# Nanobody substitutions against a competence-specific regulator

Target, the competence-specific regulator of *Amphritea balenae* (possibly a single domain): MAALPGLGPKSAQWLAQVGIITEQQLRKLGPVRAFLLLERGCSVKPSLNFLYAMVGALEERHWQDVALHDKARLLMELESYREMDQFFE

Starting nanobody, numbered sequentially along the chain: QVQLVESGGGSVQAGGSLRLSCAASGYLDDIDPVAWFRQAPGKGDERVAVIYILTGYTNYADSVKGRFTISQDNAKNTVYLQMNSLKPEDTALYYCASGRYGTTSRAGINWGQGTQVTVSS

All structures here are computed, and each effect reflects a model's assessment of the interface, not a measurement.

## Trial 1

Thr103Tyr, in CDR3, leaves predicted affinity about level. The starting design has no reliable pose, and the new ring only grazes target Tyr81 and Met84, apparently too little to anchor it. The starting sequence remains the working design.

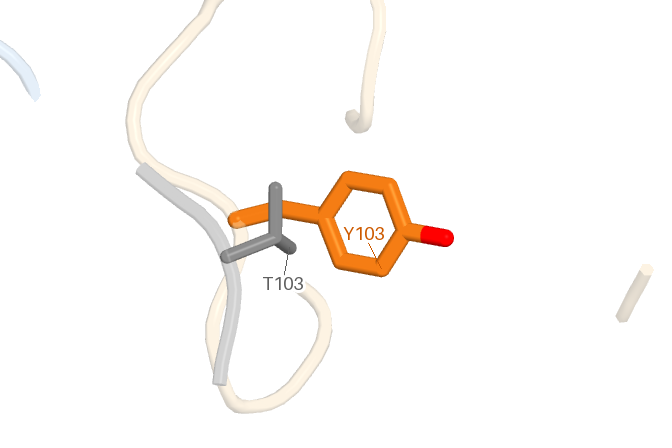
Thr103Tyr, with no target residue near enough to draw; close-ups show old side chains gray, new ones orange and target residues blue. The close-ups each come from a single predicted structure, whose polar contacts are dashed; the description keeps to bonds found in a majority of the models.

## Trial 2

With Asp30Gln in CDR1, the modelled interaction is essentially unchanged. The substitution removes a negative charge, but neither version docks convincingly, so there are no contacts to interpret. Asp30 stays.

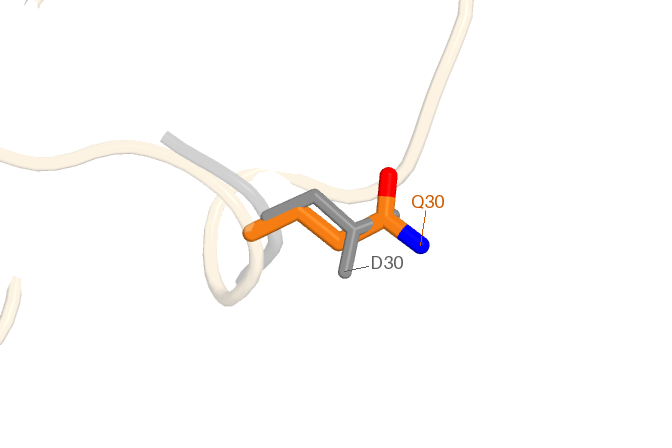
Asp30Gln, with no target residue close enough to show.

## Trial 3

Gly99Ala, Tyr101Phe and Thr103Ser enter CDR3 together, and predicted affinity rises. A defined pose emerges: Ala99 rests against target Phe88, Phe101 lies on target Lys28, and Ser103 skims target Tyr81 and Met84. An added methyl and a ring without its hydroxyl plausibly suit these contacts, since lysine has a long hydrocarbon stem, but their separate contributions are unknown. All three join the working design.

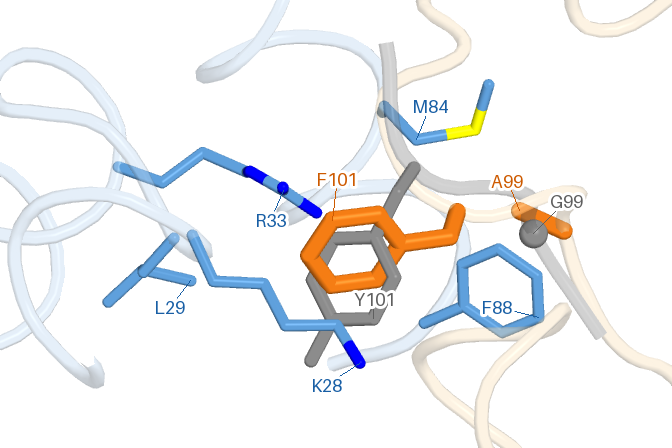
Tyr101Phe and Gly99Ala, with target Lys28, Leu29, Arg33, Met84 and Phe88.

## Trial 4

Pro33Ala, in CDR1, makes the modelled interaction much weaker. Proline sits against target Phe88, whereas the alanine variant has no dependable pose. Alanine offers less surface and frees the backbone, and either could matter. Pro33 is retained.

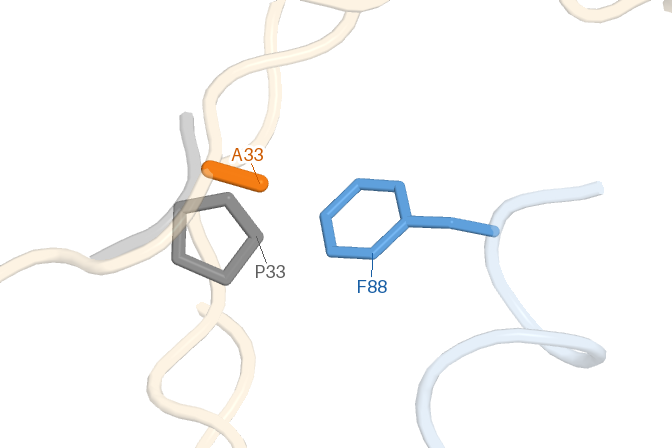
Pro33Ala beside target Phe88.

## Trial 5

Predicted affinity falls sharply with Asp32Arg in CDR1 and Val50Ile in CDR2. Asp32 lightly touches target Arg33, and Val50 brushes target Phe88 and Glu89; after the change, the pose is uncertain. Arginine could repel target Arg33, or isoleucine could crowd target Phe88, but the trial cannot separate these possibilities. Neither is kept.

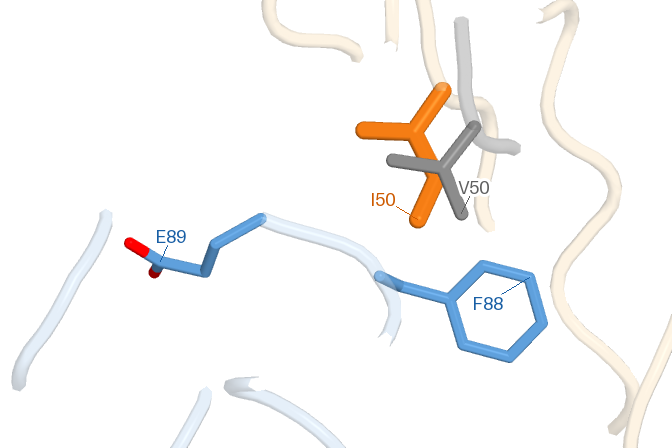
Val50Ile, with target Phe88 and Glu89.

## Trial 6

Pro33Ile produces a large drop in predicted affinity. The CDR1 proline's contact with target Phe88 again gives way to an unresolved pose. Since a larger hydrophobic residue fares as alanine does, proline's shape or backbone constraint seems more important than nonpolar surface alone. The working design is unchanged.

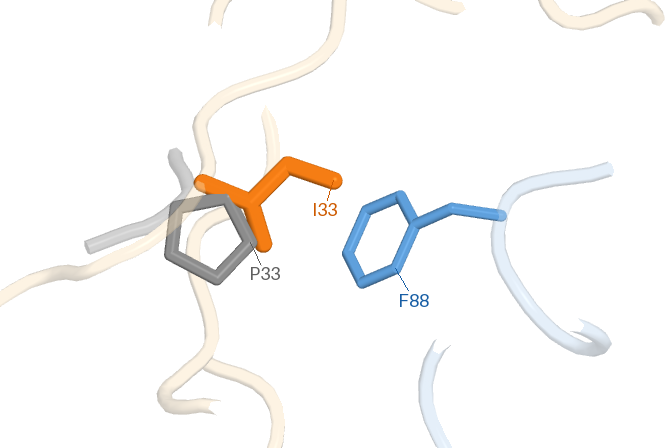
Pro33Ile next to target Phe88.

## Trial 7

Thr55Val, in CDR2, makes the modelled interaction much stronger. Threonine only skirts target Val18, Gly19, Ile20, Leu29 and Leu37, while valine settles onto target Gly19. The two side chains are similar in shape, so replacing a hydroxyl with a methyl probably suits this largely nonpolar patch. Val55 is carried forward.

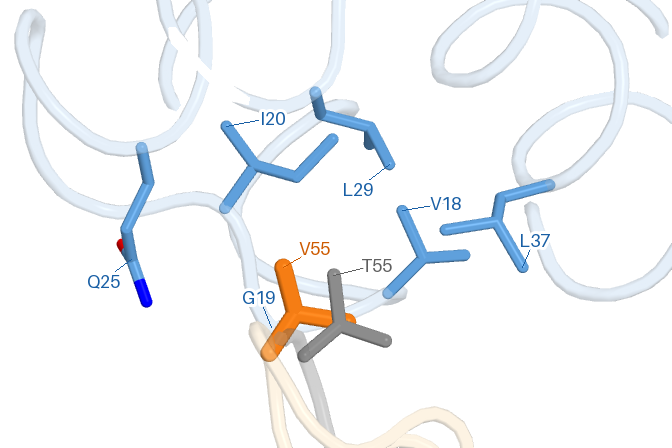
Thr55Val among target Val18, Gly19, Ile20, Gln25, Leu29 and Leu37.

## Trial 8

With Tyr57Glu in CDR2, predicted affinity falls steeply. Tyrosine covers target Val18, Leu37, Arg40 and Gly41, but glutamate hardly reaches target Arg40. Binder Tyr52 also loses its contact with target Leu37 and its hydrogen bond to target Asp85, and binder Val55 leaves target Gly19. A complementary charge seems a poor exchange for a broad ring that supports neighbouring contacts. Tyr57 stays.

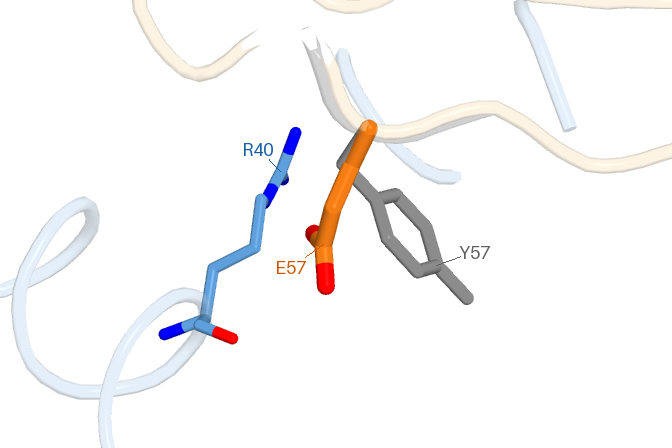
Tyr57Glu and target Arg40, with the old binder laid onto the new pose.

## Trial 9

Ala107Ser, in CDR3, has no appreciable effect on predicted affinity. Neither residue makes a persistent contact with the target, so the added hydroxyl appears to have no partner there. The working design keeps alanine.

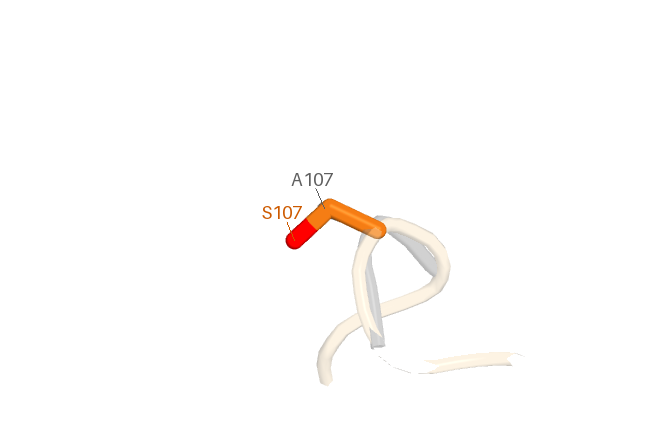
Ala107Ser, with no target residue within drawing range.

## Trial 10

The modelled interaction holds roughly steady under Arg106Lys in CDR3. Arginine hydrogen-bonds to the backbone of target Glu83 and lies across target Met84 and Phe87. Lysine keeps only the Met84 contact, and binder Ala99 loses its own contact with that methionine. These lost interactions seem to count for little. Arg106 remains.

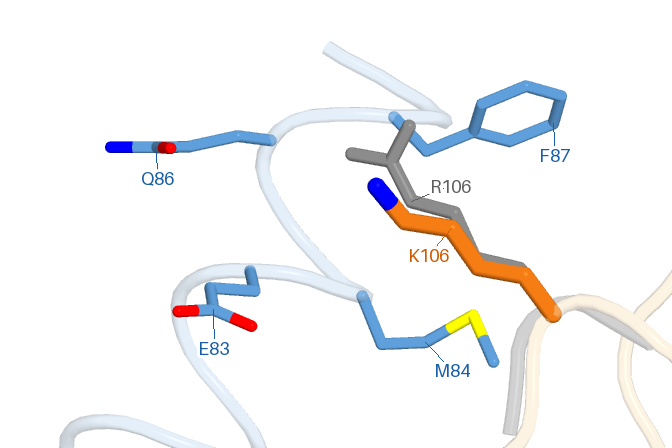
Arg106Lys, with target Glu83, Met84, Gln86 and Phe87.

## Trial 11

Pro33Phe lowers predicted affinity greatly. An aromatic ring in CDR1 could in principle stack on target Phe88, where proline sits, but no trustworthy pose forms. Small, branched and aromatic replacements all behave alike, again suggesting a need for proline's particular geometry. The substitution is dropped.

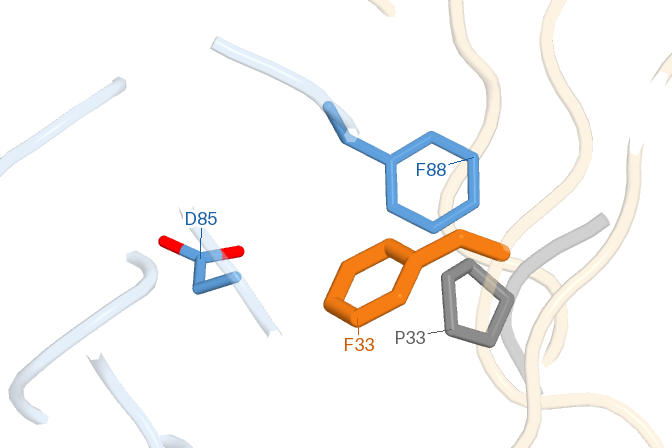
Pro33Phe near target Asp85 and Phe88.

## Trial 12

Tyr52Arg and Tyr57Leu in CDR2, together with Phe101Leu in CDR3, make the modelled interaction weaker. Arg52 forms salt bridges with target Asp85 and Glu89, replacing tyrosine's packing on target Leu37 and hydrogen bonds to target Arg40 and Asp85. Leu57 retains only target Val18, and Leu101 keeps target Lys28 but loses Arg33.

Other contacts reshuffle, including a new salt bridge from binder Asp32 to target Arg33. The added charge pairs apparently do not compensate for three lost rings, although no single substitution can be blamed. None is adopted.

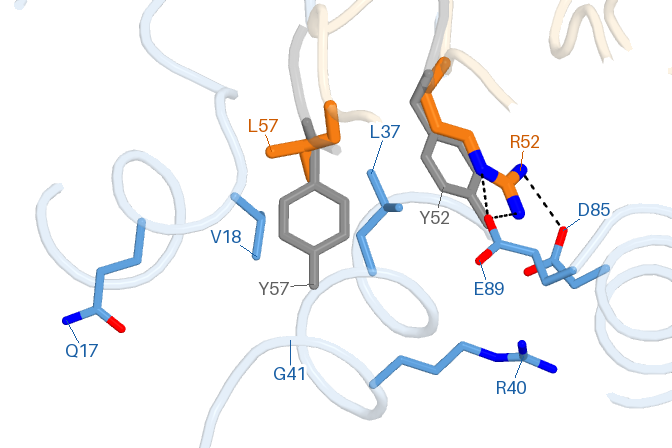
Tyr52Arg and Tyr57Leu, with target Val18, Leu37, Arg40, Asp85 and Glu89.

## Trial 13

Predicted affinity falls with Phe101Ser in CDR3. Phenylalanine lies along target Lys28 and Arg33, while serine holds no lasting contact, and binder Arg106 loses its bond to the target Glu83 backbone. Binder Asp32 pairs with target Arg33 and binder Val55 meets target Ile20, but these gains seem not to replace the ring. Phe101 is retained.

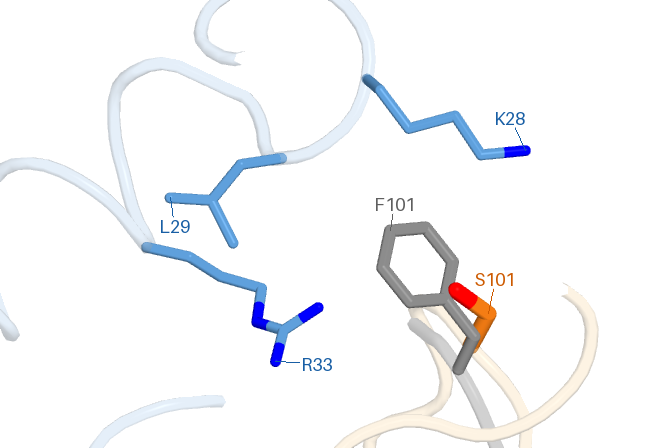
Phe101Ser, with target Lys28, Leu29 and Arg33.

## Trial 14

Ser98Lys and Gly102Ser, both in CDR3, leave the modelled interaction far weaker. Position 98 trades a glancing contact with target Phe88 for one with Phe87. Gly102's backbone hydrogen bond to target Tyr81 disappears, with serine only brushing target Ser80 and Tyr81.

The pose shifts: CDR1 gains salt bridges to target Lys28 and Arg33, while binder Ala99, Phe101 and Thr104 lose packing contacts. The loop may need glycine's flexibility, though lysine could also be responsible. Both are discarded.

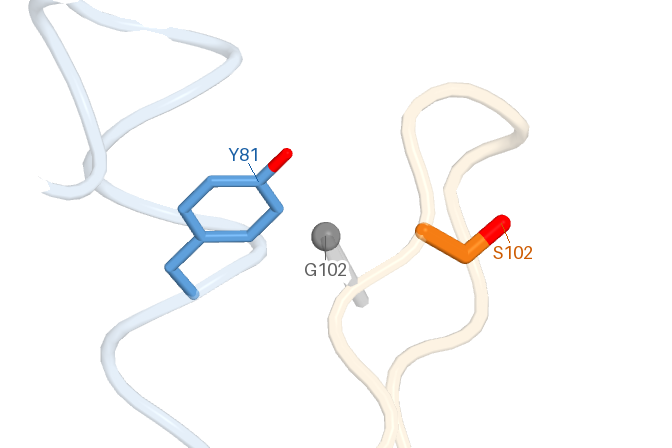
Gly102Ser and target Tyr81, with the old binder overlaid on the new pose.

## Trial 15

Ala97Asn and Arg106Pro are made together in CDR3, and predicted affinity rises. Alanine scarcely touches target Phe88, whereas asparagine packs against it and hydrogen-bonds to the target Phe87 backbone. Proline gives up arginine's bond to target Glu83 but still lies on target Met84 and Phe87.

Binder Tyr52 loses its bond to target Asp85, and binder Ala99 and Trp111 lose target Met84 and Phe87, respectively. The new hydrogen bond, a stiffer loop, or both may outweigh these losses. The pair enters the working design.

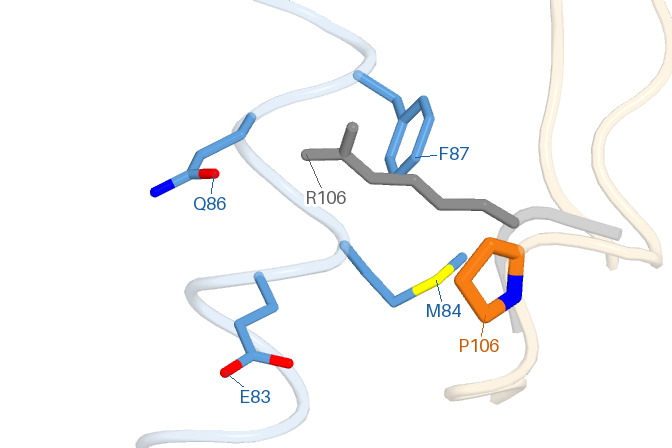
Arg106Pro, with target Glu83, Met84, Gln86 and Phe87.

## Trial 16

Ser103Asn, in CDR3, makes the modelled interaction weaker. Both residues only graze target Tyr81 and Met84, so the local contacts do not explain the decline. Binder Ile109 loses its packing against target Phe88, which may indicate a subtle loop rearrangement. Ser103 stays.

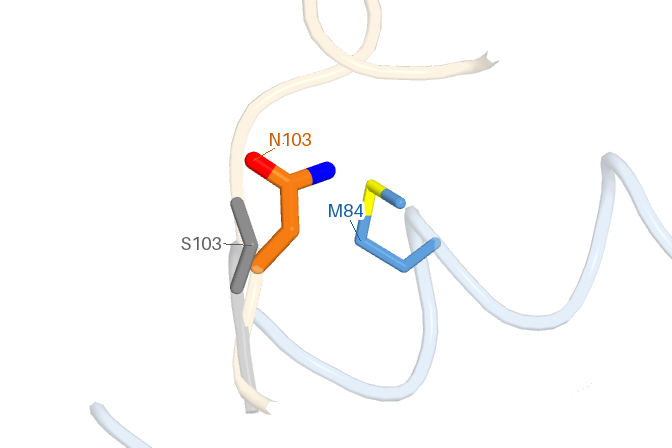
Ser103Asn beside target Met84.

## Trial 17

Combining Pro33Tyr in CDR1 with Asn97Met and Thr104Arg in CDR3 sends predicted affinity far down. Pro33 and Asn97 both touch target Phe88, Asn97 bonds to the target Phe87 backbone, and Thr104 rests on target Ser80 and Tyr81. The variant has no credible pose. Losing proline could suffice, given the earlier trials, so little can be inferred about the other two. All three are set aside.

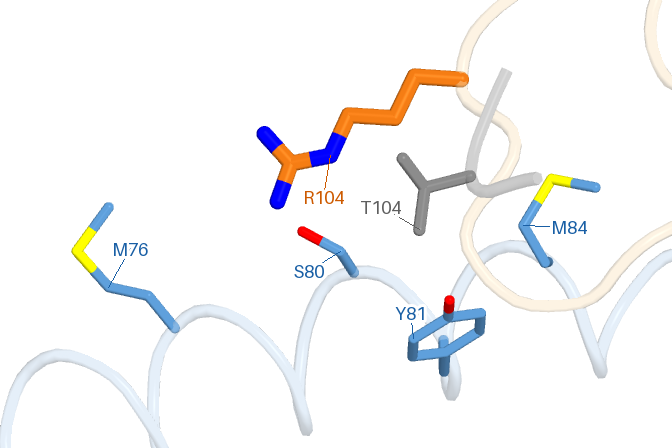
Thr104Arg laid onto the earlier design's pose, with target Met76, Ser80, Tyr81 and Met84.

## Trial 18

The modelled interaction becomes much weaker with Asp32Leu in CDR1 and Leu54Val in CDR2. Asp32 has no consistent target contact in the working design, while Leu54 nestles against target Lys28 and Leu29; the variant's pose is undetermined. Valine may be too short, or aspartate may help shape CDR1, as both trials that replace it lose the pose. Neither substitution is kept.

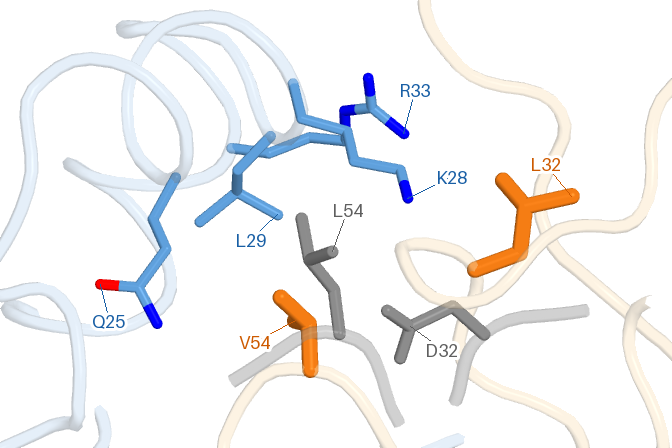
Leu54Val and Asp32Leu, with target Gln25, Lys28, Leu29 and Arg33.

## The final design and what the target favors

The best design, from trial 15: QVQLVESGGGSVQAGGSLRLSCAASGYLDDIDPVAWFRQAPGKGDERVAVIYILVGYTNYADSVKGRFTISQDNAKNTVYLQMNSLKPEDTALYYCNSARFGSTSPAGINWGQGTQVTVSS

It carries Thr55Val, Ala97Asn, Gly99Ala, Tyr101Phe, Thr103Ser and Arg106Pro. Its predicted affinity is far above the start's, and its interface is modelled with confidence.

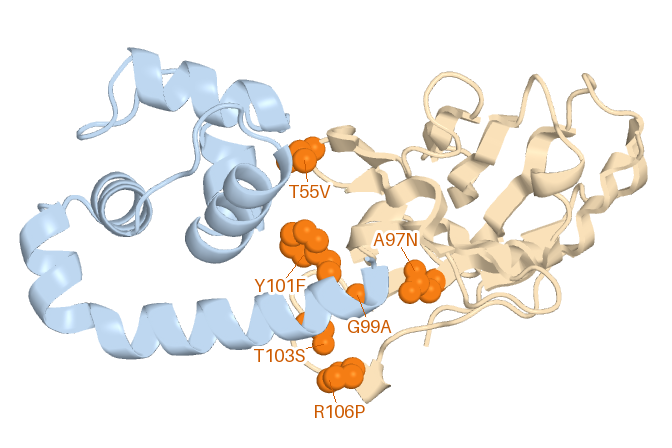
The final complex, with the target pale blue, the binder pale orange and side chains that differ from the start as orange spheres.

The predictions favor a close, mostly nonpolar enclosure of target Phe88, supplied by binder Pro33, Ala35, Phe37, Asn97, Ala99 and Ile109. Position 33 wants proline, and asparagine at 97 adds a bond to the target backbone. Framework Arg47 also bonds to the target Phe88 backbone, despite sitting near the like-charged target Arg40. Binder Pro106 and Ile109 cover target Met84 and Phe87, while binder Gly102 and Thr104 engage target Tyr81.

Across the rest of the site, the predictions favor binder Val55 at target Gly19, tyrosines at 52 and 57 over target Leu37 and Arg40, and hydrophobic Leu54 and Phe101 against target Lys28. Support is clearest for positions 33, 55, 57 and 101, each tested alone.

They weigh against replacing Pro33, putting polar threonine, glutamate or serine at 55, 57 or 101, respectively, and placing asparagine at 103. Changes to Asp32 and Gly102 warrant caution, though both are tested only in combinations. In these models, extra salt bridges do not make up for lost packing.